The surface covered by this nanobody is a patch of beta strands and neighboring loops, mixing greasy, polar and acidic side chains. It belongs to a DUF5666 domain-containing protein from a Vulcanimicrobiota bacterium. All structures and outcomes here come from computer prediction, and real binding may differ.

The target: MFSSIVRPSLGALFLAATLAPGLASASTVSASLVPDGTYVVQVEAVKDAQHALVLLPNGMETPLTATGSASFAKVKPHQQLRVSIIAGKTPVLAVTRR

The starting nanobody: EVQLVESGGGLVQAGGSLRLSCAASGSISSILLQRWYRQAPGKQRELVASISSNGMIYYVDSVKGRFTISRDNAENTLYLQMNSLKPEDTAVYYCWDRRRDKGLVDYWGQGTQVTVSS

Folding the sequences together gives this model.
């Protein structure tokens, strides 16, 4: 599980409307809502060999679940991957930049 | 603690340009993703542009070709160059960054007002 703590930095206090500023949605989308296809992504976090959070080309982030022989075990944050997303899962991935 | 400070907002006539800056404190090596958001009165905050640590860039369609996101690592500063401004670009603009620090942590600036008059 990623630590998805979103903390707005509020320098001023007071007074003004205190609402967290409408937590601009972290722009995270479920992988099941990403159309099937192949994407170039940047790795934001790796939880384990099967789970990682990535940045998609459309500016959104999505948690990926590796399946089959795909694995994030040797993947690190900041790396660029080519991934397949099929029905919300990632059966194929490869590092494209080191 | 990381602090993000925006500057460069103001009042400008339609067709004009502004350059927003977001100066960041903290270690630059921990930054994974940076974004500009904007929020017009009565509307939800929306993503405008983003730049990842390895250089992936995205723009929302309404600003594509007019706005340019960039980063100066030596100055630890994120920029948004806004050209051909329209009244519809009027909003408070926020910078945001995501850092790796005991997990992923997001930081927001306080916002800078941009007002485009016709």
């Amino acid at each position: 599980m990623f630590s998805s703590i979103v903390r707005p930095s509020l320098g001023a206090l007071f007074l003004a409307a205190t609402l967290a500023p409408g937590l601009a949605s972290a722009s995270t989308v479920s992988a099941s809502l990403v159309p099937d296809g192949t994407y170039v992504v940047q790795v934001e976090a790796v939880k384990d060999a099967q789970h990682a959070l990535v940045l998609l080309p459309n500016g959104m982030e999505t948690p990926l679940t590796a399946t089959g022989s795909a694995s994030f075990a040797k993947v690190k944050p900041h790396q660029q991957l080519r991934v397949s997303i099929i029905a919300g899962k990632t059966p194929v991935l490869a590092v494209t930049r080191r | 603690e990381v602090q993000l400070v925006e500057s460069g907002g103001g009042l400008v006539q339609a067709g004009g340009s502004l350059r927003l800056s977001c100066a960041a404190s903290g270690s630059i090596s921990s930054i994974l993703l940076q974004r500009w958001y904007r929020q017009a009165p009565g509307k939800q905050r929306e993503l405008v542009a983003s730049i990842s640590s390895n250089g992936m860039i995205y723009y929302v369609d309404s600003v594509k070709g007019r706005f340019t996101i960039s980063r100066d690592n030596a100055e630890n500063t994120l920029y948004l160059q806004m050209n051909s401004l329209k009244p519809e670009d009027t909003a408070v603009y926020y910078c945001w960054d995501r850092r790796r620090d005991k997990g992923l942590v997001d930081y927001w600036g306080q916002g800078t007002q941009v007002t485009v008059s016709s």

Numbering runs sequentially along each chain, without an antibody scheme. At the outset, the binder's CDR2 loop gathered around target Gln42, with Ser52, Ser53 and Asn54 all hydrogen bonding to it. CDR1 laid leucines against target Glu44 and Leu55, while CDR3 reached target Glu61 and Pro77. Each candidate was built on, and compared with, the best design so far, called the template.

In simulations of the complex, the Ile31Leu + Met56Trp candidate bound far less favorably than the template. Binder Ile31, in CDR1, had no stable contact, while Met56, in CDR2, rested against target Val41 and Gln42. The candidate could not be placed reliably, leaving no contacts to explain the loss.

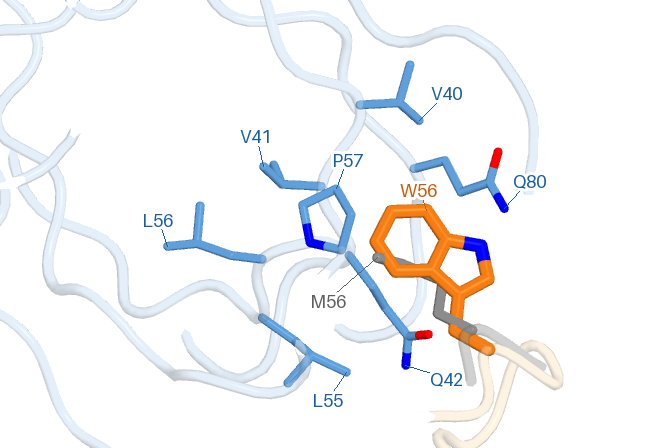
Met56Trp near target Val41, Gln42 and Leu55, with the old side chain gray, the new one orange and target residues blue. Dashes in these pictures mark polar contacts in a single prediction; some don't hold up in repeat predictions, and the text doesn't count them.

Adding Leu33Gln + Asn54Pro was expected to make binding much weaker. Binder Leu33 had leaned on target Leu55 and Glu61, and Asn54 had hydrogen bonded to target Gln42 and the His78 backbone. No dependable complex emerged. Glutamine makes a greasy contact polar and proline cannot donate hydrogen bonds, so either could have contributed.

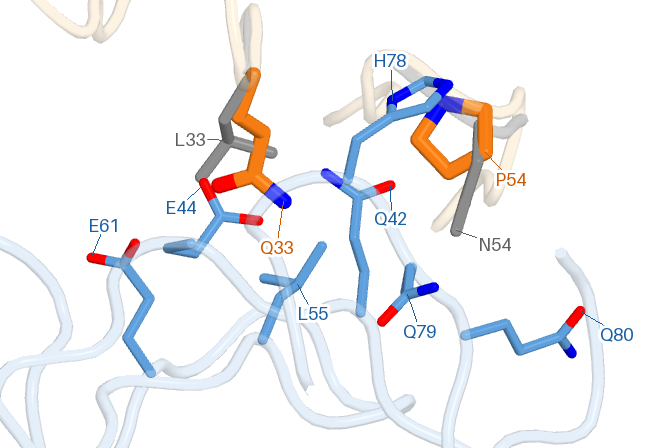
Leu33Gln + Asn54Pro, laid onto the template's pose, near target Gln42, Leu55 and His78.

For predicted binding, Met56Leu + Arg98His was very harmful. Leucine kept binder position 56 hydrophobic, but histidine is shorter than arginine and mostly uncharged, a poor substitute in the CDR3 salt bridge to target Glu61. With the pose uncertain, the two effects could not be separated.

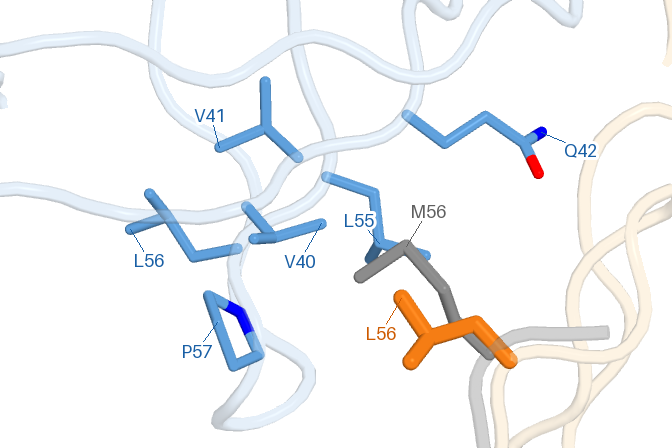
Met56Leu, laid onto the template's pose, near target Val41 and Gln42.

Following Arg98Ser, modelled binding was sharply reduced, and no trustworthy pose remained. Serine has neither the charge nor the reach to pair with target Glu61. Because this substitution came alone, it suggested that the salt bridge was an important anchor.

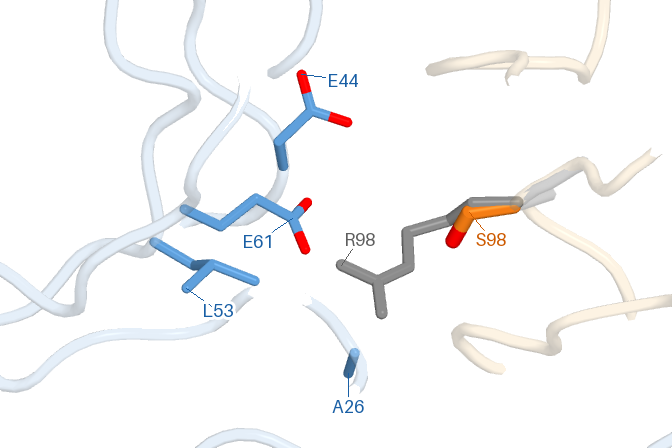
Arg98Ser, laid onto the template's pose, near target Glu44 and Glu61.

In simulations, the Arg100Tyr candidate bound about as favorably as the template and was not kept. The CDR3 tyrosine lay against target Pro77 just as arginine had, suggesting that this contact needed no charge. Elsewhere, binder Leu32 reached Pro77 and Ser53 gained a backbone hydrogen bond to target Gln42, while Asn54 lost its bond to target His78.

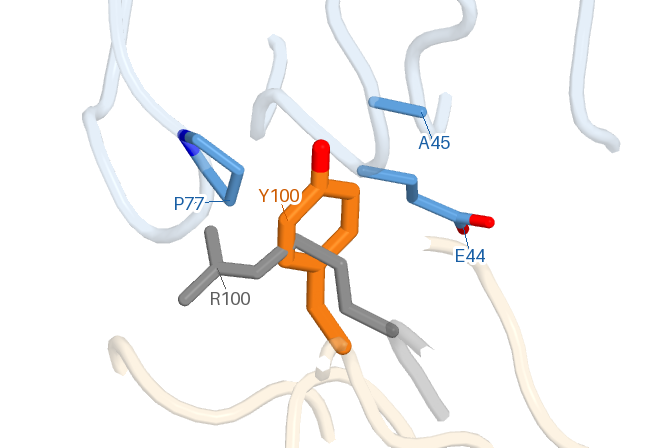
Arg100Tyr near target Glu44, Ala45 and Pro77.

Adding Ser52Tyr + Arg98Gly was predicted to weaken binding greatly, and left the binder's position unresolved. A bulky ring replaced the small serine bonded to target Gln42, while glycine removed the side chain that paired with target Glu61. Given the Arg98Ser result, the latter might have been enough.

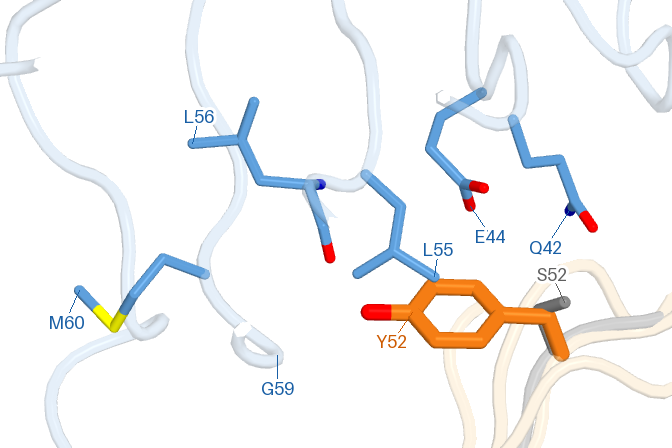
Ser52Tyr, laid onto the template's pose, near target Gln42 and Leu55.

For computed binding, Asn54Leu + Met56Trp + Arg100Val was beneficial, and this candidate became the template. Binder Leu54 traded asparagine's hydrogen bonds for packing against target Gln42 and Gln80. Trp56 kept methionine's partners and spread onto target Val40, Leu55, Pro57 and Gln80, while Val100 stayed against target Pro77. The pose shifted: binder Arg98 added a salt bridge to target Glu44, which Leu104 also met, while Leu32 and Tyr37 lost hydrogen bonds.

Broader hydrophobic coverage plausibly helped, but no single substitution could claim the credit. Met56Trp had also appeared in a losing candidate, so its company seemed to matter.

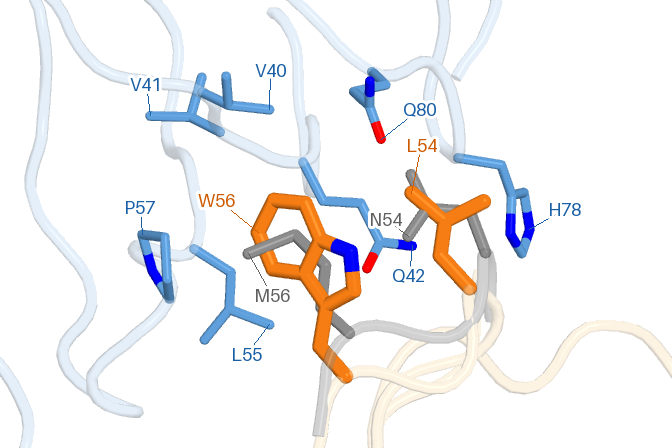
Asn54Leu + Met56Trp near target Val40, Gln42, Leu55, Pro57 and Gln80.

Following Leu54Tyr, predicted binding fell steeply, and the complex became uncertain. The binder's leucine had fitted against target Gln42 and Gln80. A spot that accepted both asparagine and leucine may have lacked room for a long, rigid ring.

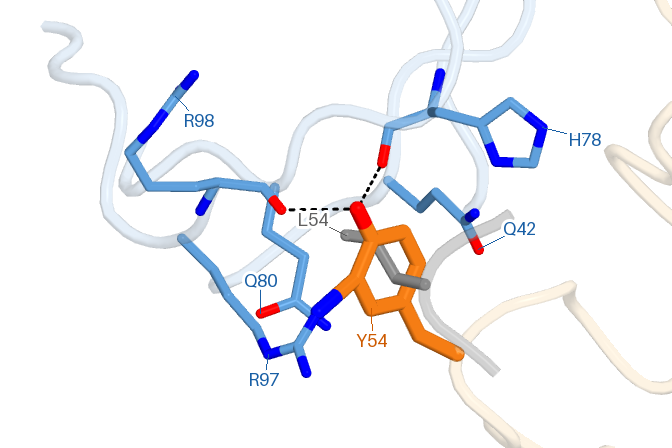
Leu54Tyr near target Gln42, His78 and Gln80.

In simulations, Ile31Val + Ser53Asn + Tyr58Arg bound far less favorably than the template. Binder Ile31 had only grazed target His78, but Ser53 had hydrogen bonded to target Gln42 and His78, and Tyr58 had covered target Asn58 and Gly59. Disturbing those CDR2 contacts was a plausible cause, though no reliable pose was available to check.

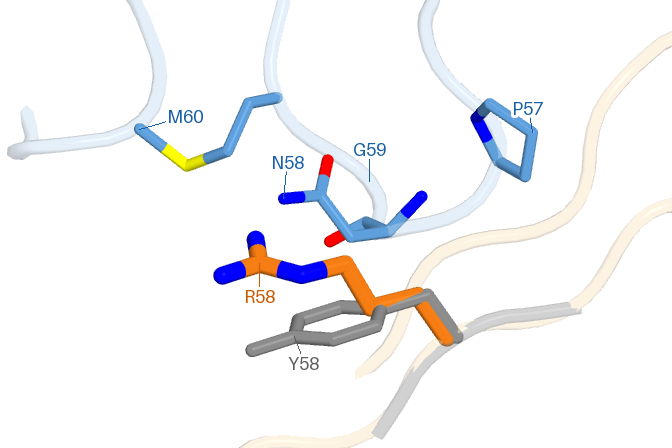
Tyr58Arg, laid onto the template's pose, near target Asn58 and Gly59.

Adding Ser30Asn was expected to make binding tighter, and it was carried forward. The CDR1 serine had made no lasting contact. With a shift in pose, asparagine both rested against target His78 and hydrogen bonded to it, probably because its amide extends farther than serine's hydroxyl.

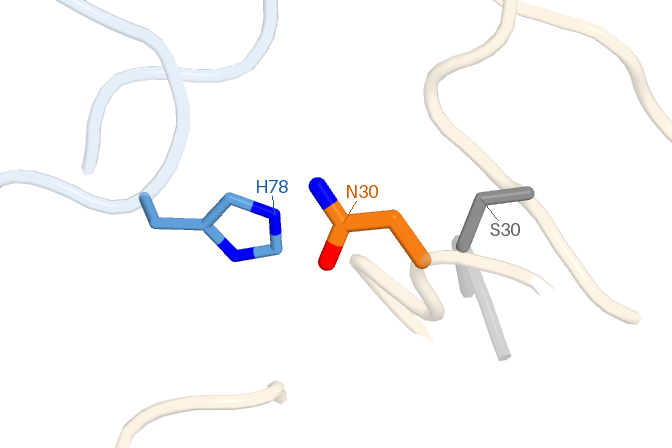
Ser30Asn beside target His78.

For modelled binding, Ile31Val + Leu32Phe + Arg98Lys was very harmful. Binder Val31 still brushed target His78, Phe32 extended leucine's footprint to target Gln42, Val43 and Leu55, and Lys98 kept the salt bridges to target Glu44 and Glu61. However, binder Asn30 lost its hydrogen bond to His78, Leu54 left target Gln80, and Val100 moved from target Pro77 to Glu44. Local gains may have come at the expense of the surrounding fit.

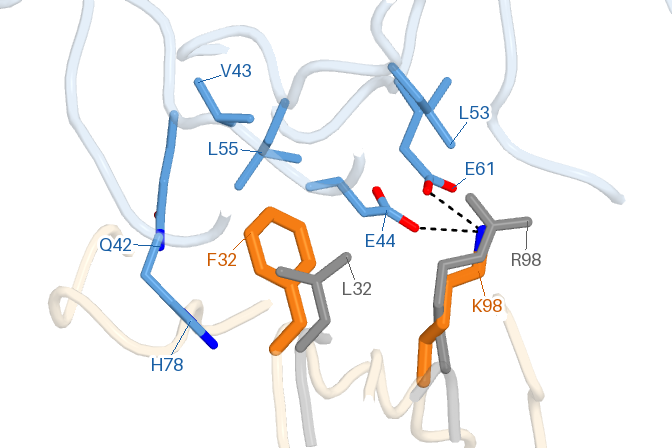
Leu32Phe + Arg98Lys near target Gln42, Glu44, Glu61 and His78.

Following Asn30Thr, computed binding was greatly reduced, with no convincing pose. Like serine, threonine offers only a short-reaching hydroxyl and probably could not replace the amide's bond to target His78. Why the penalty was so large remained unclear.

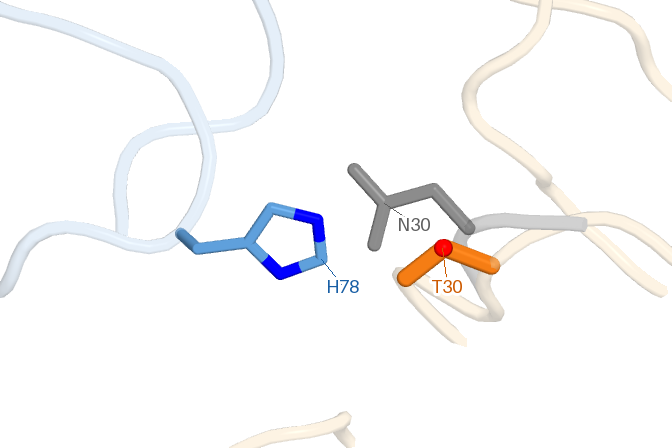
Asn30Thr beside target His78.

In simulations, the Ile31Leu candidate bound about as favorably as the template, which stayed in place. Both isomers only skimmed target His78, so moving the side chain's branch changed little at the interface.

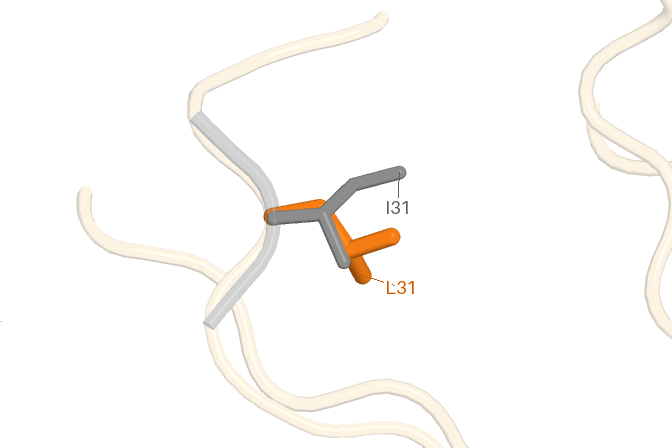
Ile31Leu, with no target residue close enough to draw.

Adding Trp56Lys + Tyr58Leu + Trp96Ile was predicted to make binding much weaker, and the binder could not be positioned with confidence. Lysine put a charge where tryptophan had covered target Val40, Leu55 and Pro57, and leucine removed the flat ring over target Asn58 and Gly59. Binder Trp96 had no regular target contact but might have supported CDR3. Any of these could have mattered.

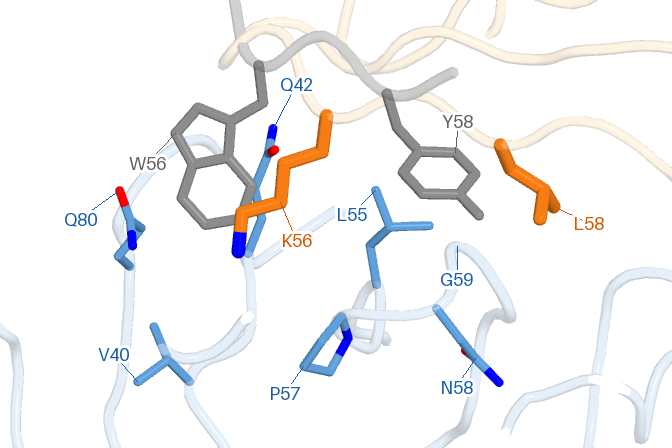
Trp56Lys + Tyr58Leu near target Val40, Leu55, Pro57, Asn58 and Gly59.

For predicted binding, Leu54Tyr + Tyr58His + Leu104Lys was very harmful, leaving the pose in doubt. Histidine offered a smaller ring to target Asn58 and Gly59, and lysine replaced a CDR3 leucine lying against target Glu44 and Ala45. Leu54Tyr had already been costly alone, so little could be concluded about its companions.

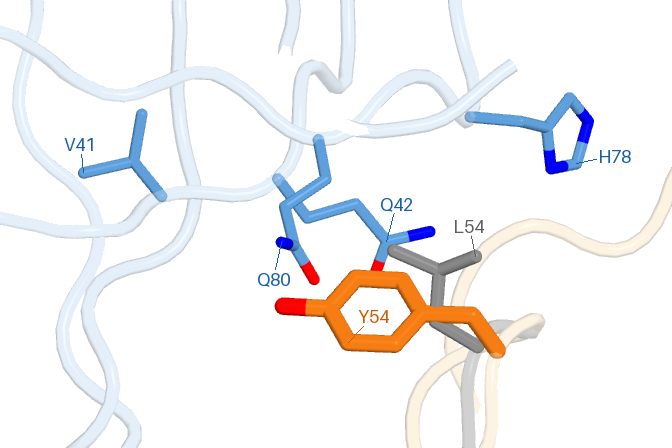
Leu54Tyr, laid onto the template's pose, near target Gln42 and Gln80.

Following Ile31Leu + Arg99Leu, modelled binding was enhanced, and both substitutions entered the template. Ile31Leu alone had made little difference, which pointed to Arg99Leu or to the pairing. Contacts did not explain the gain: binder position 31 remained at the fringe of target His78, and neither residue at CDR3 position 99 consistently touched the target.

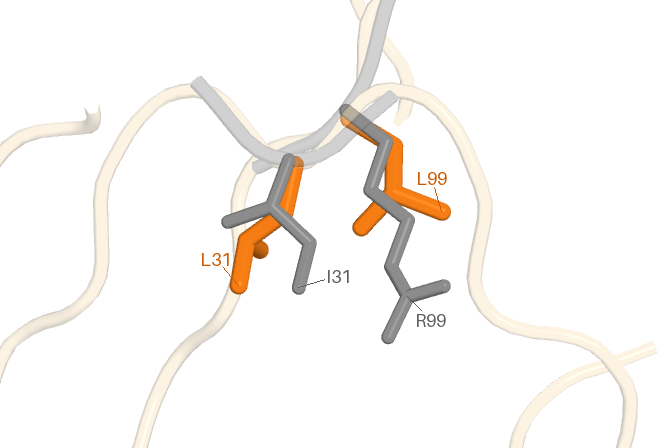
Ile31Leu + Arg99Leu, with no target residue close enough to draw.

In simulations, Leu32Ile + Ser52Tyr bound far less favorably than the template and gave no dependable structure. Isoleucine changed the shape of the side chain against target Glu44 and His78, and tyrosine again displaced the serine bonded to target Gln42. Crowding there would fit both Ser52Tyr candidates, although that substitution was never tested alone.

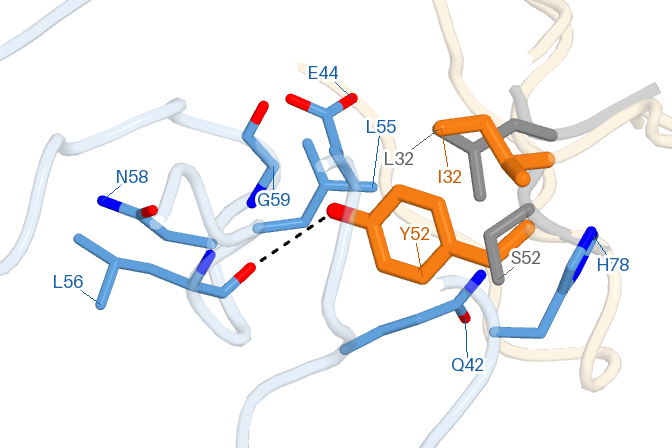
Leu32Ile + Ser52Tyr near target Gln42, Glu44 and His78.

Adding Asn30Arg + Leu31Phe + Leu104Val was expected to weaken binding considerably. The pose shifted, and binder Arg30 and Phe31 made no sustained contact, forfeiting the hydrogen bond to target His78. Val104 only grazed target Leu10, Glu44 and Pro77, where leucine had sat against Glu44 and Ala45, and binder Val100 left Pro77. New contacts from binder Leu32 and Leu33 apparently did not compensate.

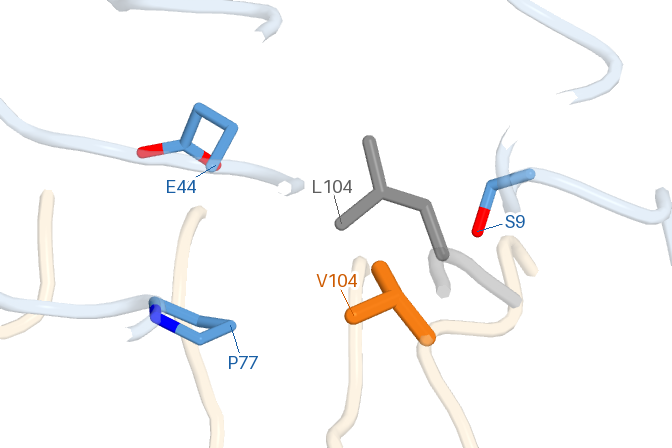
Leu104Val near target Ser9, Glu44 and Pro77, with the old binder laid onto the new pose.

The best design overall carried Ser30Asn + Ile31Leu + Asn54Leu + Met56Trp + Arg99Leu + Arg100Val. It was predicted to bind far better than the start, with a confidently modelled interface.

Its sequence: EVQLVESGGGLVQAGGSLRLSCAASGSISNLLLQRWYRQAPGKQRELVASISSLGWIYYVDSVKGRFTISRDNAENTLYLQMNSLKPEDTAVYYCWDRLVDKGLVDYWGQGTQVTVSS

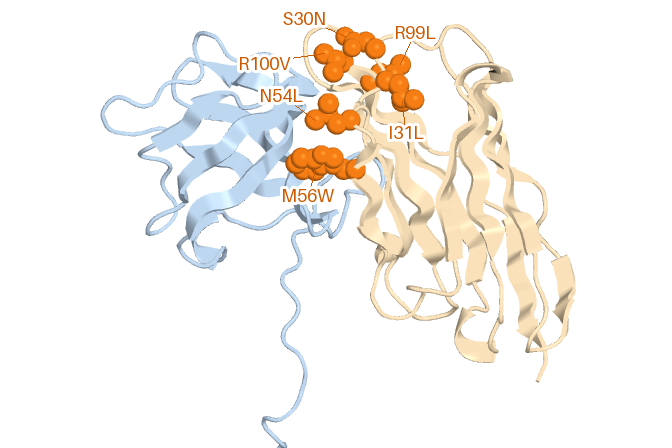
The whole final complex, with the target pale blue, the binder pale orange and side chains that differ from the start as orange spheres.

For this target, the predictions favor arginine at binder position 98 to pair with target Glu44 and Glu61, and asparagine at 30 to reach target His78. In CDR2, they favor small serines at 52 and 53 bonding to target Gln42, a medium-sized leucine at 54, a broad tryptophan at 56 over target Val40, Leu55 and Pro57, and tyrosine at 58, though much of that evidence came from combined substitutions. Binder leucines at 32, 33 and 104 complete the packing, position 100 can meet target Pro77 without a charge, and leucine at 99 seems to help indirectly.

The clearest things to avoid, by these predictions, are serine in place of binder Arg98, tyrosine at 54 and threonine at 30. Large rings at 32 and 52 are also suspect, and extra contacts are a poor bargain if they loosen the binder's hold on target His78, Pro77 and Gln80.